Designing a minibinder against KdpE

This site on the KDP operon transcriptional regulatory protein KdpE, from the Rhizobium/Agrobacterium group, mixes exposed hydrophobic side chains with acidic ones. A binder has to cover the first kind without stranding the second away from water or a polar partner. All structures and binding effects here are computed predictions, not laboratory measurements.

Target sequence: MLPQRVLIVEDEYLVAMDVETSLQSMGVETIDIATTLLQAKESLLREKPDCVLLDVSLSDGTSYELARHLREYSIPFGFVSGYGDTSGFPPDFAECHLLDKPFGEMELRAFVTKIMA

Starting binder, 92 residues: GLRVLSAEHEREPLPRGRVRDVITLEVEHEDARGVRRRMVLRLTVVRLGRRPTEISGEQSARDDPESLQSLPPSAVVAMVRLAGRHLEALRQ

Co-folded model of the target and the binder:
Amino acid sequence: MLPQRVLIVEDEYLVAMDVETSLQSMGVETIDIATTLLQAKESLLREKPDCVLLDVSLSDGTSYELARHLREYSIPFGFVSGYGDTSGFPPDFAECHLLDKPFGEMELRAFVTKIMA
Amino acid sequence: GLRVLSAEHEREPLPRGRVRDVITLEVEHEDARGVRRRMVLRLTVVRLGRRPTEISGEQSARDDPESLQSLPPSAVVAMVRLAGRHLEALRQ
Repeated sequence: MLPQRVLIVEDEYLVAMDVETSLQSMGVETIDIATTLLQAKESLLREKPDCVLLDVSLSDGTSYELARHLREYSIPFGFVSGYGDTSGFPPDFAECHLLDKPFGEMELRAFVTKIMA
Repeated sequence: GLRVLSAEHEREPLPRGRVRDVITLEVEHEDARGVRRRMVLRLTVVRLGRRPTEISGEQSARDDPESLQSLPPSAVVAMVRLAGRHLEALRQ
């Protein structure tokens, strides 16, 4: 099942735009981009997404507290990690969906499908 | 979404048979709230024949389109994909 509204939380705007373009090619209708944890919180207050693609590390901190919030409110999400992001990964996220950078469009599609399953 | 406003391609020969290709894109992104952001993206590829030996990318600073900043590897990969999609779309 493909989500209709996705929030991308990623501090590299160009990376976020690439992910957005891939999601658009898959048929996702509404995509919002947050480049900081603060922007992500503001976006969530405005509208509930169908899922969140959540980078582990952002310029204003790690995304672990935001991920706990998403889980508390039953908002589907998956972590996107770069090199070294998962060292010290909290054990309460051991079963979460994780997509390692770099990834292609096929890997992104499979990832989103698993999140929505 | 993303819209490419312009694309320029410069090619410079280098010593020992290499070539430097510089692709400069001006793009505009509109977020879900309708907020627009323009930026300049520059992709530099040094190659020998068809084989790239160096790839780097730069993007304009938020408040100064003339001030380009180097991109980390993940962002360069993203730029290559975005540039490729734009060039492919133009050829159709």

The site centres on a target helix bearing Y13, L14, V15, M17, D18, E20 and T21, with target D32 and R46 to one side and a loop spanning K101 to G104 to the other. The binder meets it with strands, loops and a helix. Substitutions are always in the binder, and each variant is compared with the parent sequence, the best design up to that point.

The first variant is L41F/R81I. Strand residue L41 packs on target L14, while helix residue R81 forms a salt bridge with target D18 and a hydrogen bond to the backbone of target F103. Modelled in complex with the target, the variant is seemingly a much weaker binder, with no reliable pose. Isoleucine cannot make the polar bonds and phenylalanine may crowd L14, but either could be responsible.

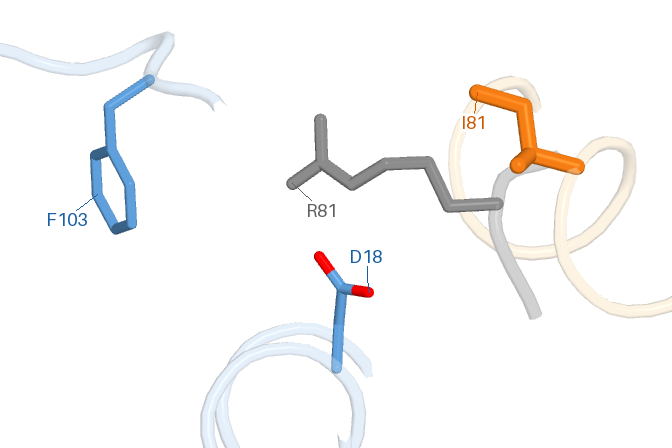
R81I near target D18 and F103, with the variant laid onto the parent's pose, the old side chain gray, the new one orange and target residues blue. Each close-up shows one of several predicted models, with close polar atoms joined by dashes; the discussion ignores those that don't recur across predictions.

Next is R37L/M39F/R81H/L82F. On a binder strand, R37 rests on target Y13 and M39 on Y13 and M17; on the binder helix, R81 and L82 both touch target D18. The resulting complex is predicted to be looser than the parent's. Its geometry is uncertain, so the added aromatic bulk is only a suspect, and no substitution can be judged separately.

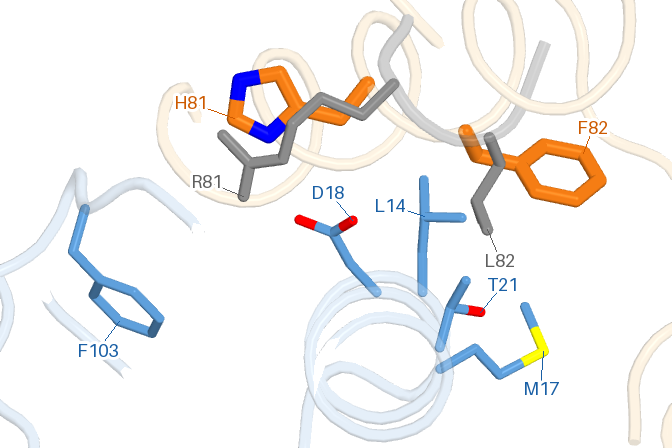
R81H and L82F with target L14, M17, D18, T21 and F103.

D31T/R33D alters two binder residues near like charges: D31 is close to target D32, and loop residue R33 lies against target R46. For binding to the target, the pair is predicted to be detrimental. The model cannot place the binder with confidence, so it does not explain why removing apparent repulsions fails to help.

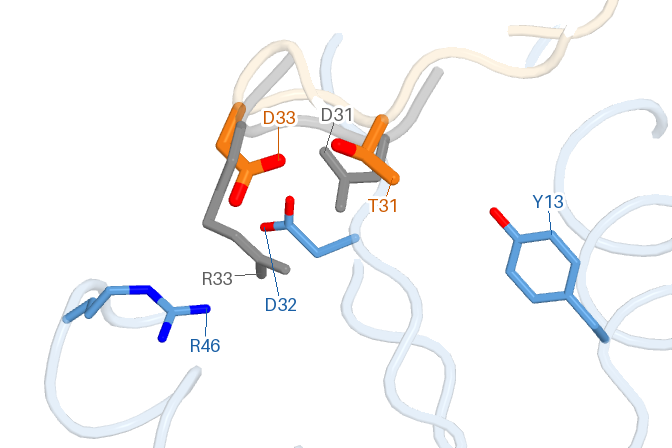
R33D and D31T with target Y13, D32 and R46.

In A32S/R81H, the binder loses a loop alanine that packs on target D32 and the arginine that bonds to target D18 and F103. Summary for A32S/R81H: a predicted improvement. Binder S32 hydrogen-bonds to target D32, H81 hydrogen-bonds to and packs on target D18, and binder D31 no longer sits close to target D32. Compact polar partners may suit these carboxylates, though the contributions are not separated. Both substitutions enter the parent sequence.

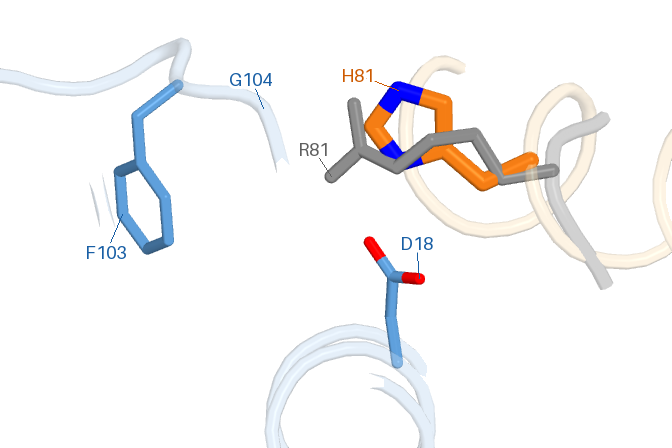
R81H with target D18, F103 and G104.

S6D/V19T/S74N/M79V changes two strand residues with no steady target contact and two helix residues: S74, which grazes target V15 and K101, and M79, which packs on target L14. The computed verdict on this variant is beneficial. N74 now packs on target V15, but V79 hardly reaches L14, and packing is lost between binder R33, P72 and A78 and target R46, E12 and V15, respectively. These contacts do not account for the gain. All four substitutions are carried forward.

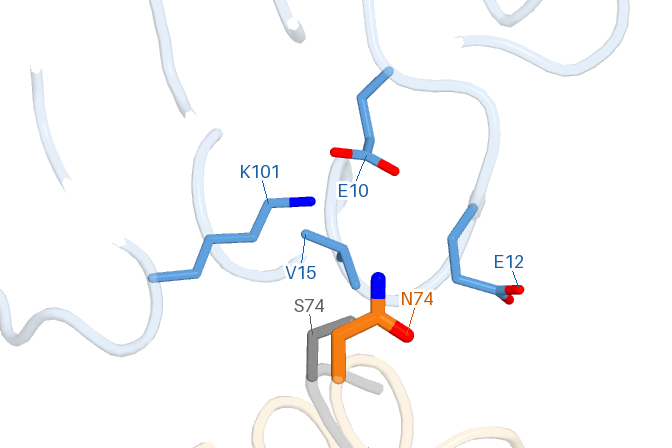
S74N with target E10, E12, V15 and K101.

P72K replaces a loop proline that by now only brushes target E12. In the modelled complex, this variant is seemingly a stronger binder. The lysine also only brushes E12, and binder N74 loses its packing on target V15. Longer-range attraction to the acidic surface or a more flexible loop could help, but no new contact confirms either. K72 is kept.

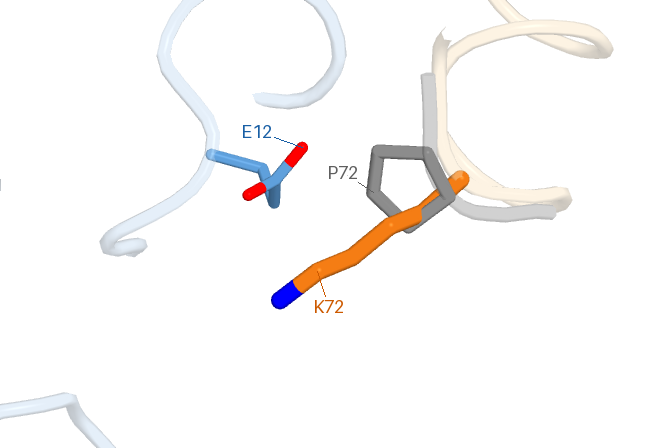
P72K beside target E12.

D64N/H81R changes a loop aspartate with no steady target contact and the histidine bonded to target D18. The complex bearing this pair is likely looser than with the parent sequence, according to the model. N64 makes no steady contact either, while R81 recovers its salt bridge to D18 and its bond to the target F103 backbone. Histidine's close packing on D18 may be worth more than those bonds, although D64N could also contribute.

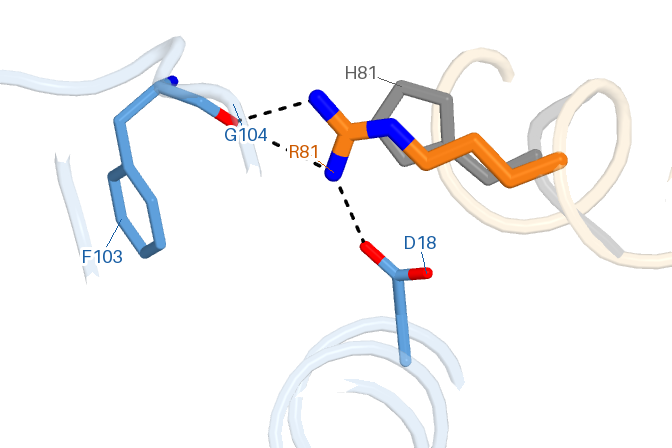
H81R with target D18, F103 and G104.

R85I removes a helix arginine that forms a salt bridge with target D18 and packs on target T21. Its predicted effect on binding is detrimental. Isoleucine has no bond to D18 and scarcely reaches T21. Since this substitution stands alone, it suggests that the position needs arginine's reach, its charge or both.

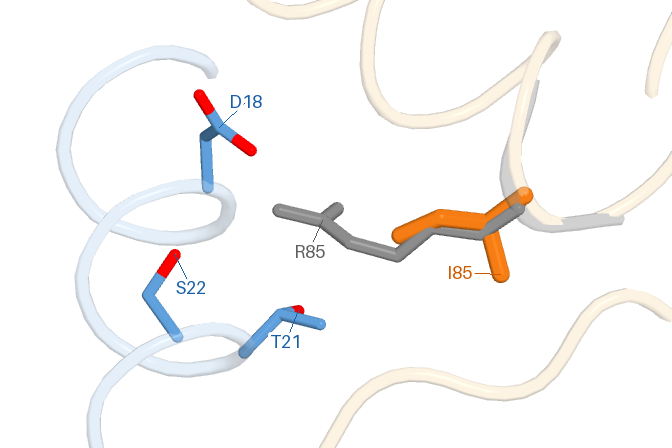
R85I with target D18, T21 and S22.

R33Y replaces the loop arginine lying near the like charge of target R46. Summary for R33Y: a neutral change in predicted binding. The tyrosine packs on and hydrogen-bonds to R46, and binder R85 gains a hydrogen bond to target S22. The contacts look better to no effect, perhaps because water already screens charges at this edge of the site. The parent keeps R33.

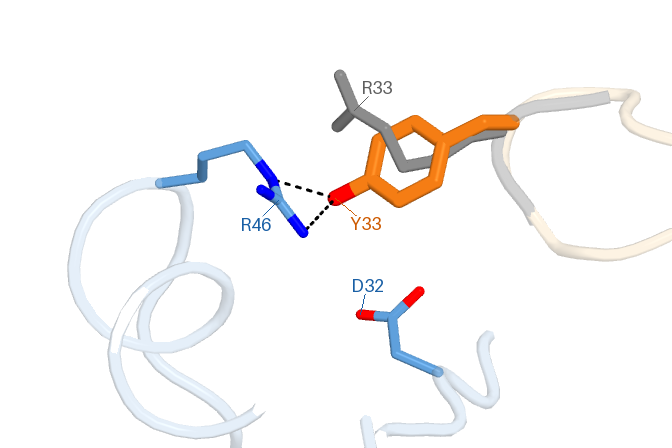
R33Y with target D32 and R46.

L41I/A78R changes two residues that pack on target L14; A78, on the binder helix, also touches target D18. The computed verdict is strongly detrimental, and no dependable pose emerges. Arginine could in principle pair with D18, but there may be no room for it where an alanine fits. The altered branching at position 41 may matter too.

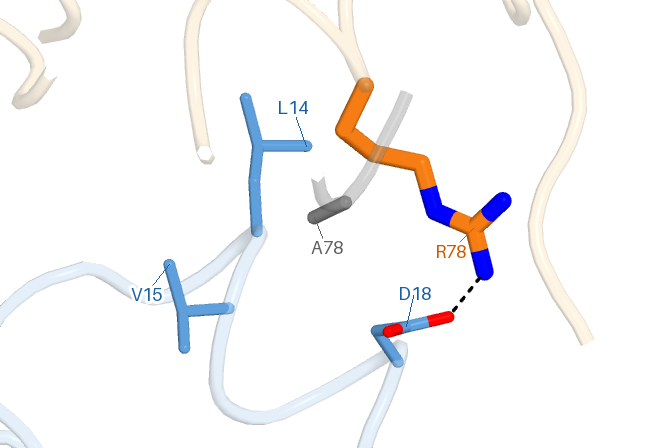
A78R with target L14, V15 and D18.

S32A/V77A removes the serine bonded to target D32 and shortens a helix valine with no steady target contact. The modelled variant is seemingly a weaker binder. Binder A32 packs on target D32 without a hydrogen bond, A77 makes no steady contact, and N74 regains its packing on target V15. The missing hydroxyl is a plausible cause, though V77A is not excluded.

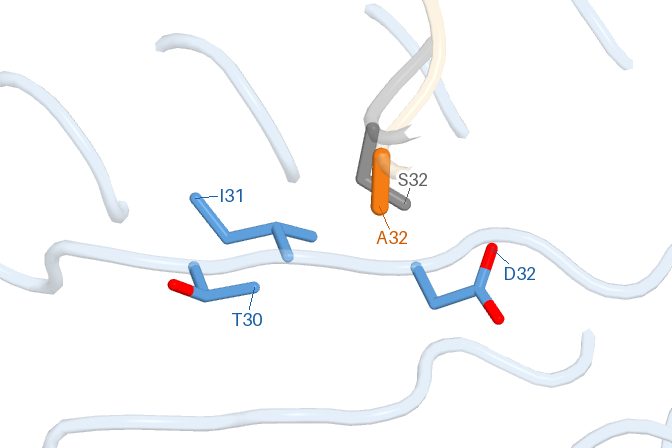
S32A with target T30, I31 and D32.

A78T, on its own, changes the alanine lying against target L14 and D18. The complex is predicted to be far looser than with the parent sequence, and the binder finds no convincing placement. Even this modest enlargement is costly, which suggests that the helices meet too closely here for much more than a methyl group. That would also fit the A78R variant, although threonine's lower helix propensity may add to the cost.

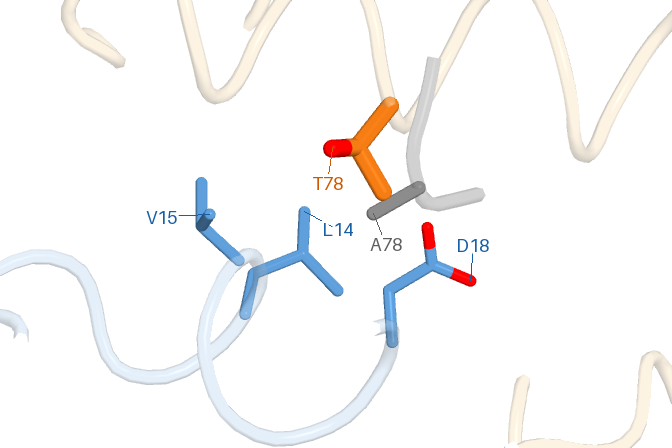
A78T with target L14, V15 and D18.

K72Y replaces the loop lysine at the fringe of target E12. For binding to the target, it is predicted to be strongly detrimental. With no trustworthy pose, the cause is unclear. Loss of charge is unlikely to be the whole story, since uncharged proline supported a pose in earlier parents; the large ring may disturb the loop or its approach.

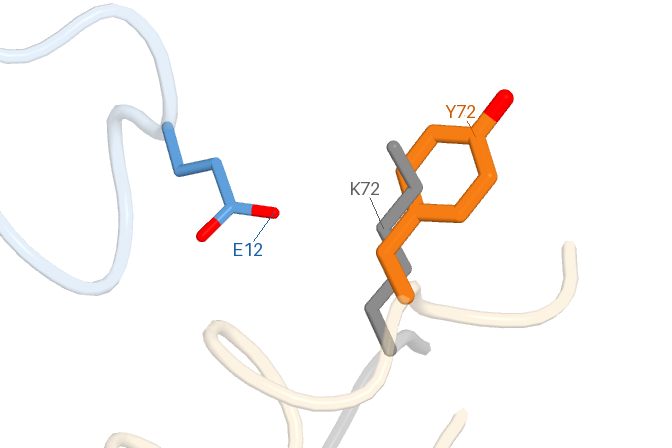
K72Y beside target E12.

R33Q/R37W/M39V/K72N changes the loop residues near target R46 and E12, along with R37 and M39, which cover target Y13 and, for M39, M17. Summary for this variant: a large predicted setback, with the pose unresolved. Tryptophan and valine may fit Y13 less well than long, flexible side chains do, but the loop substitutions prevent a firm assignment.

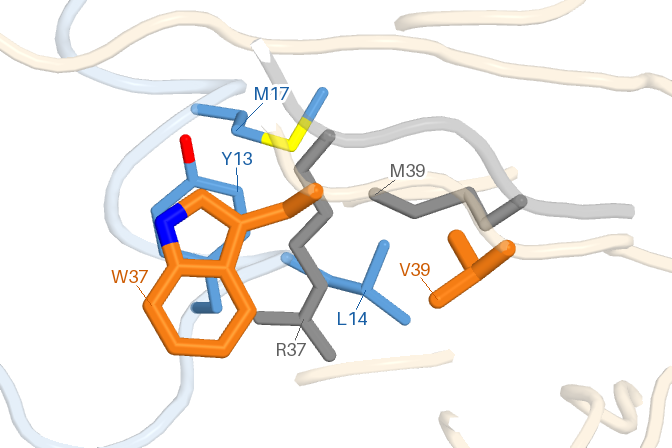
M39V and R37W with target Y13, L14 and M17.

L25F changes a strand leucine with no steady target contact. The computed verdict is beneficial. The phenylalanine has no steady contact either, so any effect is presumably indirect, perhaps through the binder's own packing. F25 joins the parent sequence.

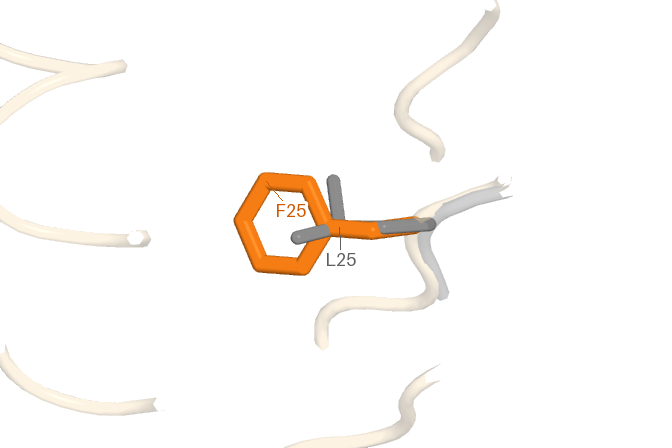
L25F, with no target residue close enough to be drawn.

S32A/H81R restores the starting residues in place of the serine bonded to target D32 and the histidine bonded to target D18. Modelled with the target, the variant is seemingly a much weaker binder. Binder A32 only packs on target D32, while R81 again bonds to target D18 and F103. Elsewhere, binder Q59 and A78 lose their packing on target L14, and V77 loses its packing on target P102. The longer arginine may shift the helix off its seat. The result supports S32 and H81 as a pair without dividing the credit.

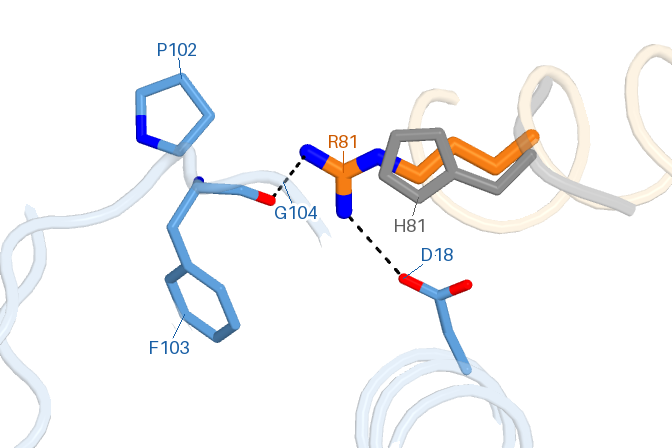
H81R with target D18, P102, F103 and G104.

The best design overall is the parent sequence carrying S6D/V19T/L25F/A32S/P72K/S74N/M79V/R81H. It is predicted to bind far better than the start, with a confidently modelled interface.

Final binder: GLRVLDAEHEREPLPRGRTRDVITFEVEHEDSRGVRRRMVLRLTVVRLGRRPTEISGEQSARDDPESLQSLKPNAVVAVVHLAGRHLEALRQ

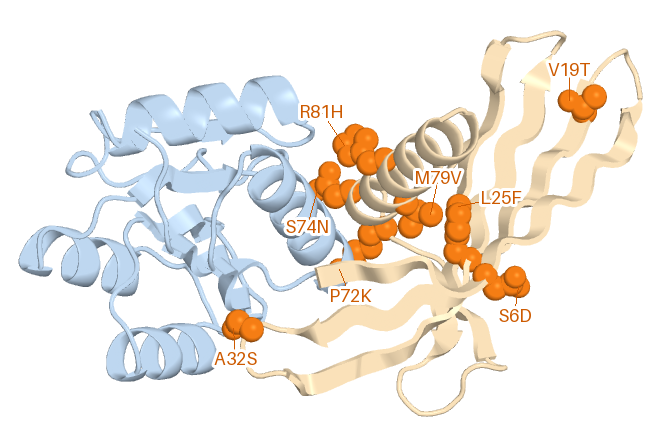
The whole final complex, with the target pale blue, the binder pale orange and the side chains that differ from the start as orange spheres.

The predictions favor a close fit over the target's hydrophobic patch. Binder L41, Q59, L71, A75 and A78 surround target L14, while L2, H29, R37 and M39 cover target Y13 and M17, with H29 also hydrogen-bonding to target Y13 and E20. Position 78 does best as alanine. Keeping L41, R37 and M39 is prudent, though their replacements fared badly only in combinations.

For the target's carboxylates, the predictions favor a long, positive arginine at binder position 85 reaching D18, and the compact hydrogen-bonding pair of H81 at target D18 and S32 at target D32. Lysine is preferred at binder position 72 and phenylalanine at 25, for reasons the contacts leave open, while position 33 accepts arginine or tyrosine. They argue against enlarging position 78, placing tyrosine at 72, trading R85 for a short hydrophobic residue, or assuming that an extra salt bridge or a removed like charge must improve binding.